The target is a DUF1493 family protein from Pseudoalteromonas.

Target sequence: MSKDKYEKQVLDFVSLSCSIPVQKLTMSSTLQGKLGLDGDDADEFMNSFFEEFHIDRSSFNFEKYFSNESSINPFSLFWKSKKRSIEKIDLSMLANAVKTRRW

Starting minibinder: MRRRRGGFMSRADMPYMRAALREARRMYIAYRRSGYDPRRRAALLRVIRRNLRRARGDEDMRAVLRLLLRKVLAA

Backbone model:
């Protein structure tokens, strides 16, 4: 099955960045789930991603996806996440950002 | 017998693999940023090949190393 050019670019980037074989990734794999990104690792990943593909990050709100201020107290994360929805980022969202050059 | 923290369930399961691949990835980024400097290419190929030898029996590590190798050879 042939893959979208942007999907292939994202799979390669994620595989090298997170040390996960491309064969274990799908477009529905999530940064928070399969990739296990949190805190500083997530920040570094997103910064590298936007730099690699020259993506306009002006609409990207890190705290919408990764609760850095709450990472010091994991129990408060539990209570806060039930009240505030933490949105997931999957690889299809990354591929769309590569295609459009904007988040 | 299942280990709750030993090398299966979390990011801690991959410290050796992450260190080796992190080094190779940093070298790849430096190689690209240098305008594909041949000395950096040679050093990076040596590291990739060394880690391929060391990763015998670790198909996941070998798959990621082969991806990196393909990108270096295609550059």
């Amino acid at each position: 099955m042939s893959k979208d050019k942007y999907e292939k670019q994202v799979l390669d980037f994620v595989s090298l960045s997170c040390s996960i074989p491309v064969q274990k990734l799908t477009m529905s794999s999530t940064l928070q789930g399969k990739l296990g990104l949190d805190g500083d690792d997530a920040d570094e990943f997103m910064n590298s991603f936007f730099e690699e593909f020259h993506i306009d990050r002006s609409s990207f709100n890190f705290e919408k996806y990764f609760s850095n201020e709450s990472s010091i107290n994991p129990f408060s994360l539990f209570w806060k996440s039930k009240k505030r929805s933490i949105e997931k980022i999957d690889l299809s969202m990354l591929a769309n950002a590569v295609k459009t050059r904007r988040w | 017998m299942r280990r709750r923290r030993g090398g299966f369930m979390s990011r801690a399961d991959m410290p050796y693999m992450r260190a080796a691949l992190r080094e190779a990835r940093r070298m790849y980024i430096a190689y690209r940023r240098s305008g594909y400097d041949p000395r950096r290419r040679a050093a990076l190929l040596r590291v990739i090949r060394r880690n391929l030898r060391r990763a015998r029996g670790d198909e996941d590590m070998r798959a990621v190393l082969r991806l990196l190798l393909r990108k270096v050879l295609a550059a």

All structures and effects on binding here are computational predictions, not measurements.

## Candidate 1

R25L and R33M changed the binder's first helix. Arg25 had rested against the target's Leu16 and Ser17, hydrogen-bonding to the serine, while Arg33 had no lasting contact. The prediction was essentially no change in binding, so the starting design remained the reference, the best design so far. Leu25 retained only the Leu16 contact, and Met33 stayed off the target. The hydrogen bond was apparently dispensable when a nonpolar contact remained.

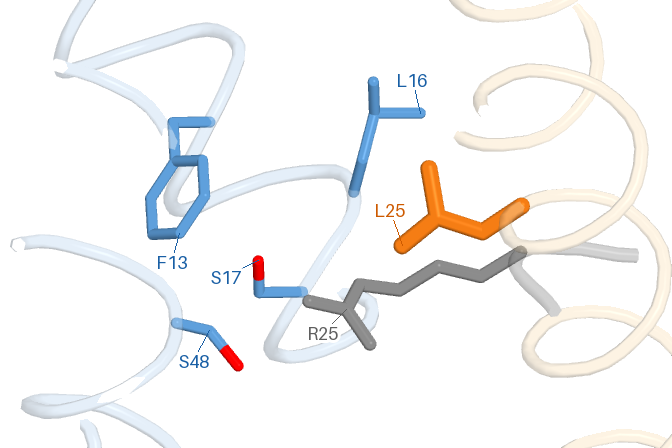
R25L near target Leu16 and Ser17, with the old side chain gray, the new one orange and target residues blue. These views use one predicted model apiece and draw its polar contacts as dashes; the discussion ignores those that don't recur across predictions.

## Candidate 2

R25Q replaced the same arginine, alongside R11N at a first-helix position with no stable contact. With these mutations, binding would probably be compromised, and neither was kept. The binder could not be placed reliably on the target. Glutamine may cover the target's Leu16 less well than leucine or arginine's long stem, but R11N could also have been responsible.

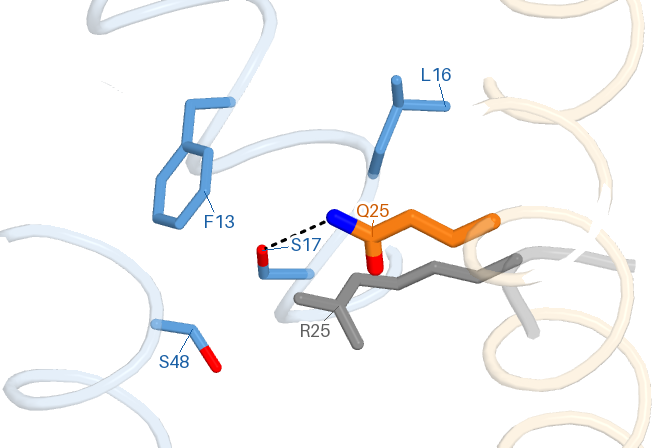
R25Q with target Leu16 and Ser17.

## Candidate 3

P15R altered a noncontacting position in the first helix, and K71Y altered the third, where Lys71 had formed a salt bridge with the target's Asp12 and touched Leu16. The pair raised predicted affinity and became the reference. Tyr71 lay against Asp12 and hydrogen-bonded to it, while Arg15 made no persistent contact. A ring offering both surface and a hydroxyl may suit this spot, although removing a proline could also have steadied the first helix.

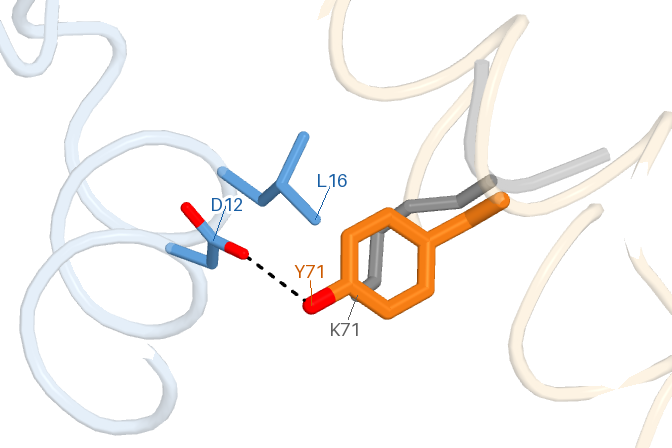
K71Y with target Asp12 and Leu16.

## Candidate 4

Y71K undid the tyrosine that bonded to the target's Asp12, and R54A shortened a noncontacting residue in the second helix. Carrying both, the binder was predicted to bind worse than the reference, which stood. Lys71 regained its salt bridge, Ala54 made no contact, and binder Arg25 lost its hydrogen bond to target Ser17. Since Arg15 was still present, this supported a preference for tyrosine at 71, though R54A clouded the comparison.

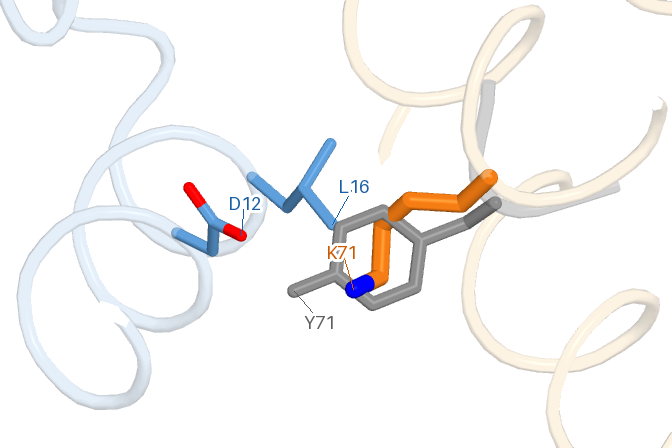
Y71K with target Asp12 and Leu16.

## Candidate 5

L21F, D60G and L67P came together. In the first helix, Leu21 had touched the target's Ser19. In the third, Asp60 had met Pro21 and formed a salt bridge with Lys24, and Leu67 had leaned on Asp12 and Leu16. The result was a far worse predicted binder, which was dropped. No dependable binding arrangement emerged. Proline probably disrupted the third helix and glycine could not pair with Lys24, but the individual effects were inseparable.

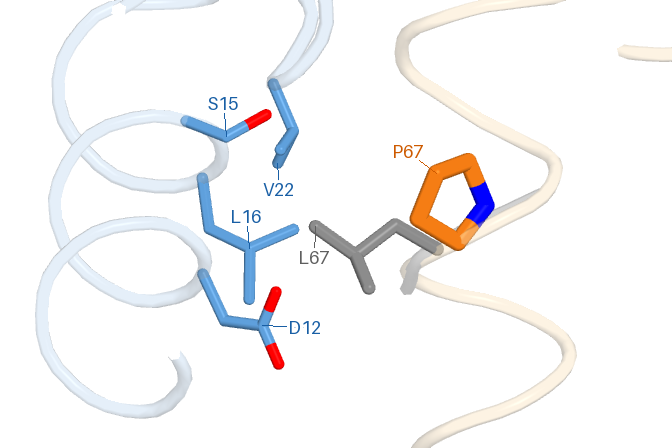
L67P, overlaid on the earlier pose, with target Asp12 and Leu16.

## Candidate 6

D60I, V64Q and L67R all lay along the third helix. Besides the Lys24 partner Asp60 and the Leu16 neighbor Leu67, they replaced Val64, which had nestled among the target's Leu16, Ser19, Ile20 and Pro21. Binding would probably be severely compromised by this set, so the reference stayed. The modelled placement was uncertain. Putting polar groups on a largely nonpolar patch while removing a charge pair was the likely cost.

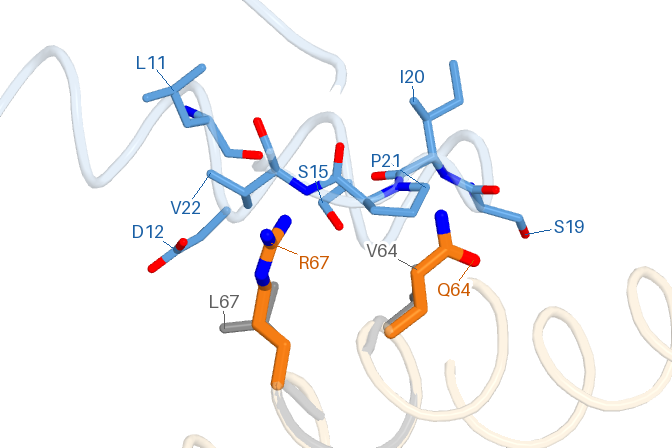
V64Q and L67R, overlaid on the earlier pose, with target Asp12, Ser19, Ile20 and Pro21.

## Candidate 7

R33I removed an arginine that, in the current reference, formed a salt bridge with the target's Glu51. V64I added one carbon to the valine beside Ile20 and Pro21. Together they lowered predicted affinity sharply and were discarded. No convincing complex was found. The space around Val64 may be too snug even for isoleucine. Losing the salt bridge could also have mattered, although methionine had been tolerated at 33 before that bridge appeared.

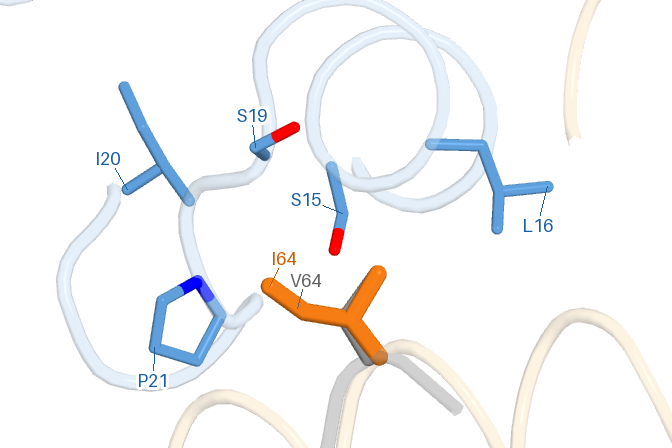
V64I with target Leu16, Ser19, Ile20 and Pro21.

## Candidate 8

R18S and A63F replaced residues that had only grazed the target's Ser19 and Pro21, respectively, and R33K replaced the partner of Glu51. This candidate was predicted to bind far worse than the reference and was set aside. Its position on the target was unresolved. Lysine preserved the charge, so suspicion fell more on a bulky Phe63 crowding Pro21, or on Ser18 lacking arginine's reach.

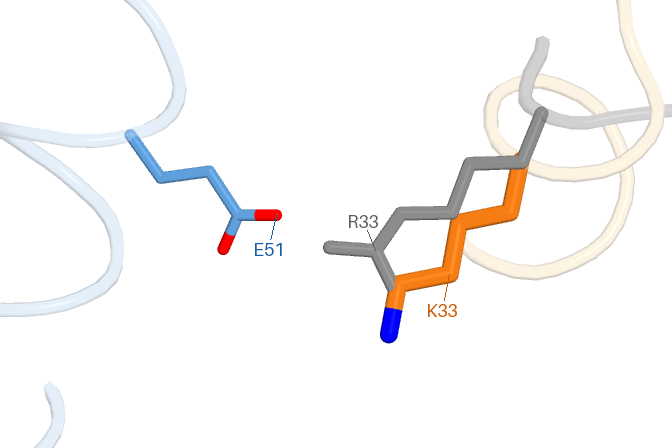
R33K, overlaid on the earlier pose, with target Glu51.

## Candidate 9

D60R reversed the charge facing the target's Lys24, and L67F enlarged the leucine against Asp12 and Leu16. The prediction was a much weaker binder, and neither mutation was retained. There was no trustworthy pose to inspect. Arg60 would be expected to repel Lys24, and a rigid ring might not fit where leucine had.

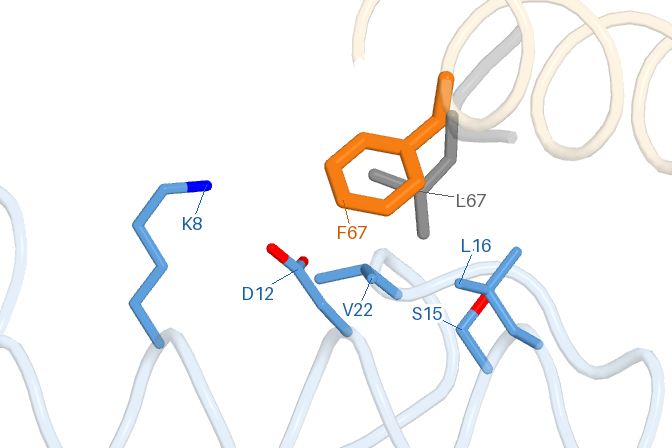
L67F, overlaid on the earlier pose, with target Asp12, Ser15 and Leu16.

## Candidate 10

L21K and L68A replaced leucines that had touched the target's Ser19 and Leu16, from the first and third helices respectively. With both, binding would probably suffer greatly, so the reference was unchanged. The prediction did not settle on a credible complex. Alanine likely left Leu16 less covered, while lysine may have brought a charge into a partly buried spot.

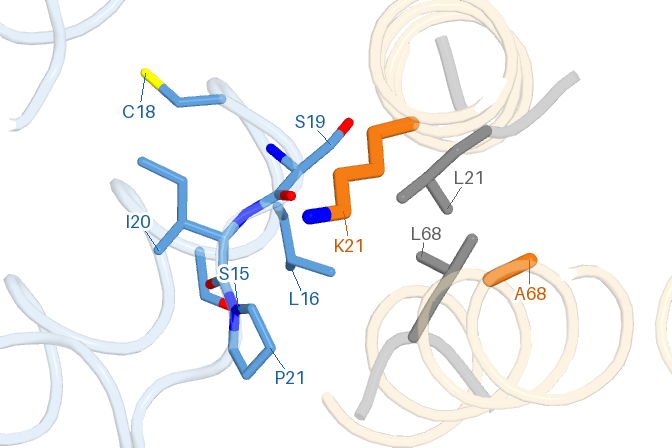
L68A and L21K, overlaid on the earlier pose, with target Leu16 and Ser19.

## Candidate 11

M14L in the first helix was combined with R40M and R49Y in the second. None of the old residues had touched the target consistently. The mutations raised predicted affinity, and this candidate became the reference. The new residues made no regular contact either, so the interface did not explain the gain. Shedding two arginines may have eased repulsion within this highly positive binder.

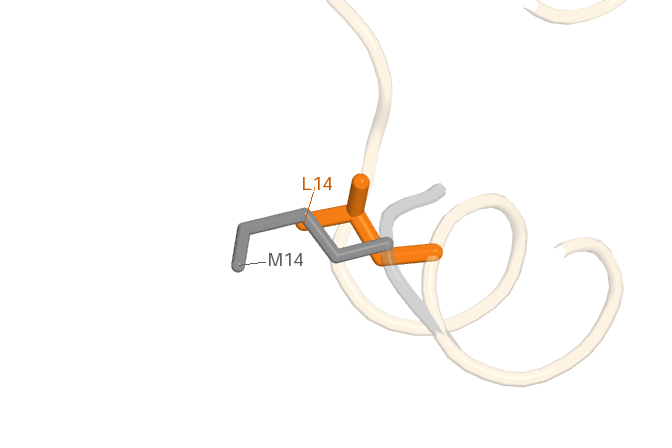
M14L, with no target residue close enough to draw.

## Candidate 12

Y31W, R54A and M61A changed one position in each helix, none in sustained contact with the target. Carrying them, the binder was predicted to bind better than the reference, and replaced it. All three still lacked contacts, so any benefit was presumably indirect, perhaps through the binder's own packing. R54A's presence here suggested that Y71K had been the greater liability in candidate 4.

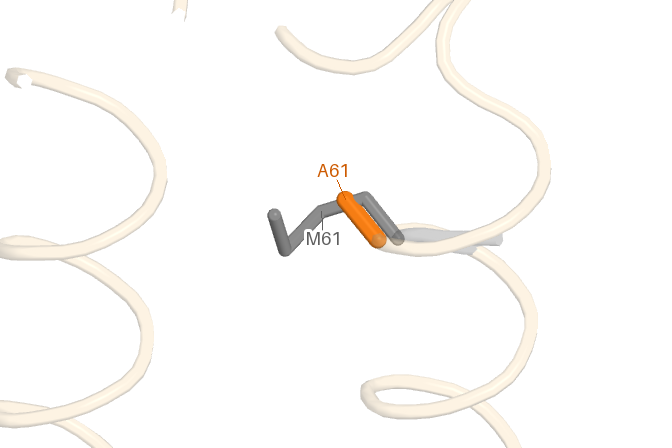
M61A, with no target residue near enough to show.

## Candidate 13

D60F, L67H and Y71K replaced the third-helix residues that had engaged the target's Pro21 and Lys24, Asp12 and Leu16, and Asp12, respectively. They gave a far worse predicted binder and were not kept. The binder docked differently: Phe60 lay against target Ser15, Ser19, Ile20 and Pro21, His67 touched Phe13 and Leu16 and hydrogen-bonded to Ser17, and Lys71 bonded to Ser48. These new contacts apparently could not make up for losing the anchors at Asp12 and Lys24.

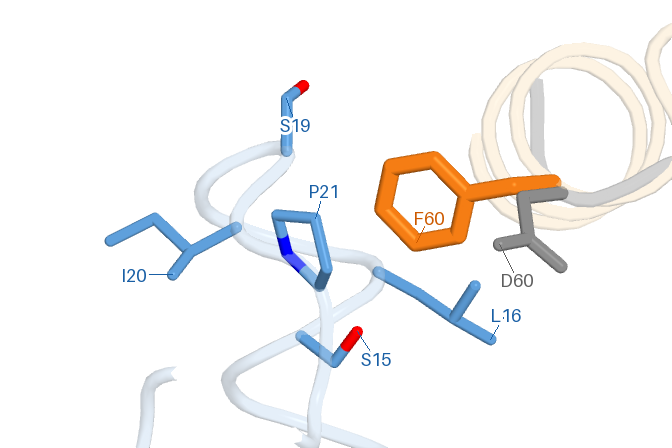
D60F, with the old binder overlaid on the new pose, beside target Ser15, Ser19, Ile20 and Pro21.

## Candidate 14

A43E and N51D introduced acids at second-helix positions that had not engaged the target. Binding would probably be about the same with them, and the reference was retained. Neither acid found a target partner. Lowering the binder's positive charge thus did not seem sufficient by itself, a caution against the explanation offered for candidate 11.

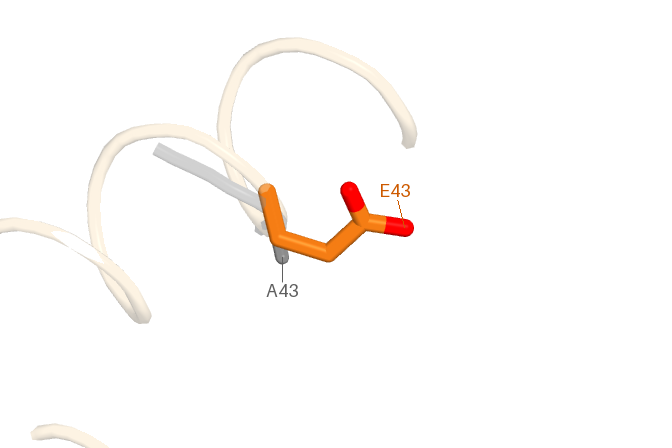
A43E, with no target residue within drawing range.

## Candidate 15

R18Q replaced an arginine brushing the target's Cys18 and Ser19, and L67V shortened the leucine against Asp12 and Leu16. Predicted affinity fell far below the reference, and both were dropped. The docking was too uncertain to read. Valine has less reach than leucine and is less favorable in helices, which may have mattered, but the loss of Arg18 was also a plausible cause.

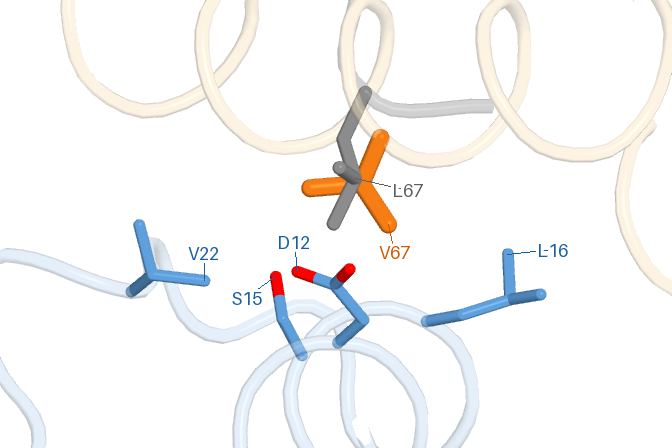
L67V with target Asp12, Ser15 and Leu16.

## Candidate 16

A24P and R32K both fell in the first helix. Ala24 had no regular contact, whereas Arg32 had formed a salt bridge with the target's Glu52. With these mutations, the binder was predicted to bind better and became the reference. Lys32 kept the salt bridge and Pro24 stayed off the target, but the pose shifted. Binder Met9 gained contacts with target Ile20 and Lys24, and binder Leu14 reached Ile20, while Arg25 lost its Leu16 contact and its hydrogen bond to Ser17. Proline usually harms a helix, but here it may have bent one so that its early residues met the target, though its effect was not isolated.

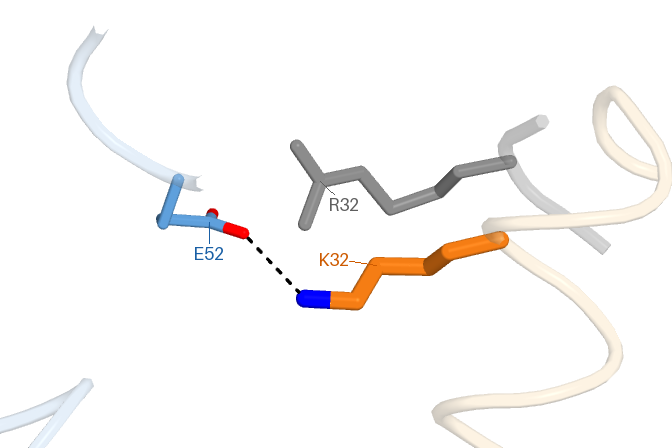
R32K with target Glu52.

## The final design

Candidate 16 was the best overall, with far better predicted binding than the start and a confidently modelled interface. It carried M14L, P15R, A24P, Y31W, R32K, R40M, R49Y, R54A, M61A and K71Y.

Final sequence: MRRRRGGFMSRADLRYMRAALREPRRMYIAWKRSGYDPRMRAALLRVIYRNLRAARGDEDARAVLRLLLRYVLAA

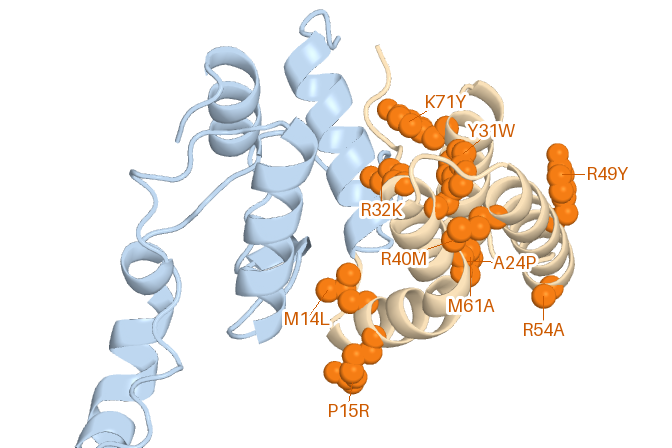
The final complex, with the target pale blue, the binder pale orange and the side chains changed from the start as orange spheres.

## What the target wants

The predictions favored nonpolar side chains of matched size over the target's stretch from Leu16 to Pro21. The binder supplied Leu67 and Leu68 at Leu16, Val64 at Ser19, Ile20 and Pro21, and a small Ala63 beside Pro21. Binder Met17 and Leu21 covered Ser19, while Met9 and Leu14 reached Ile20.

Around this patch, the favored partners were polar: binder Asp60 for target Lys24, Tyr71 for Asp12, and a positive residue at 32 for Glu52. In the final model, binder Arg11 hydrogen-bonded to the target backbone at Gly36, Arg18 to the backbone at Cys18 and Leu35, and Arg25 to Ser19. Binder Arg70 sat near the like-charged target Lys8, a possible weakness that went untested.

The predictions argued against disturbing binder positions 18, 21, 60, 63, 64, 67 and 68. Every candidate that did so fared far worse, even with conservative substitutions, although mutations always came in groups and no single one could be blamed. The predicted gains came with that set left intact, the partners of Asp12 and Glu52 adjusted, and changes made at positions not then touching the target.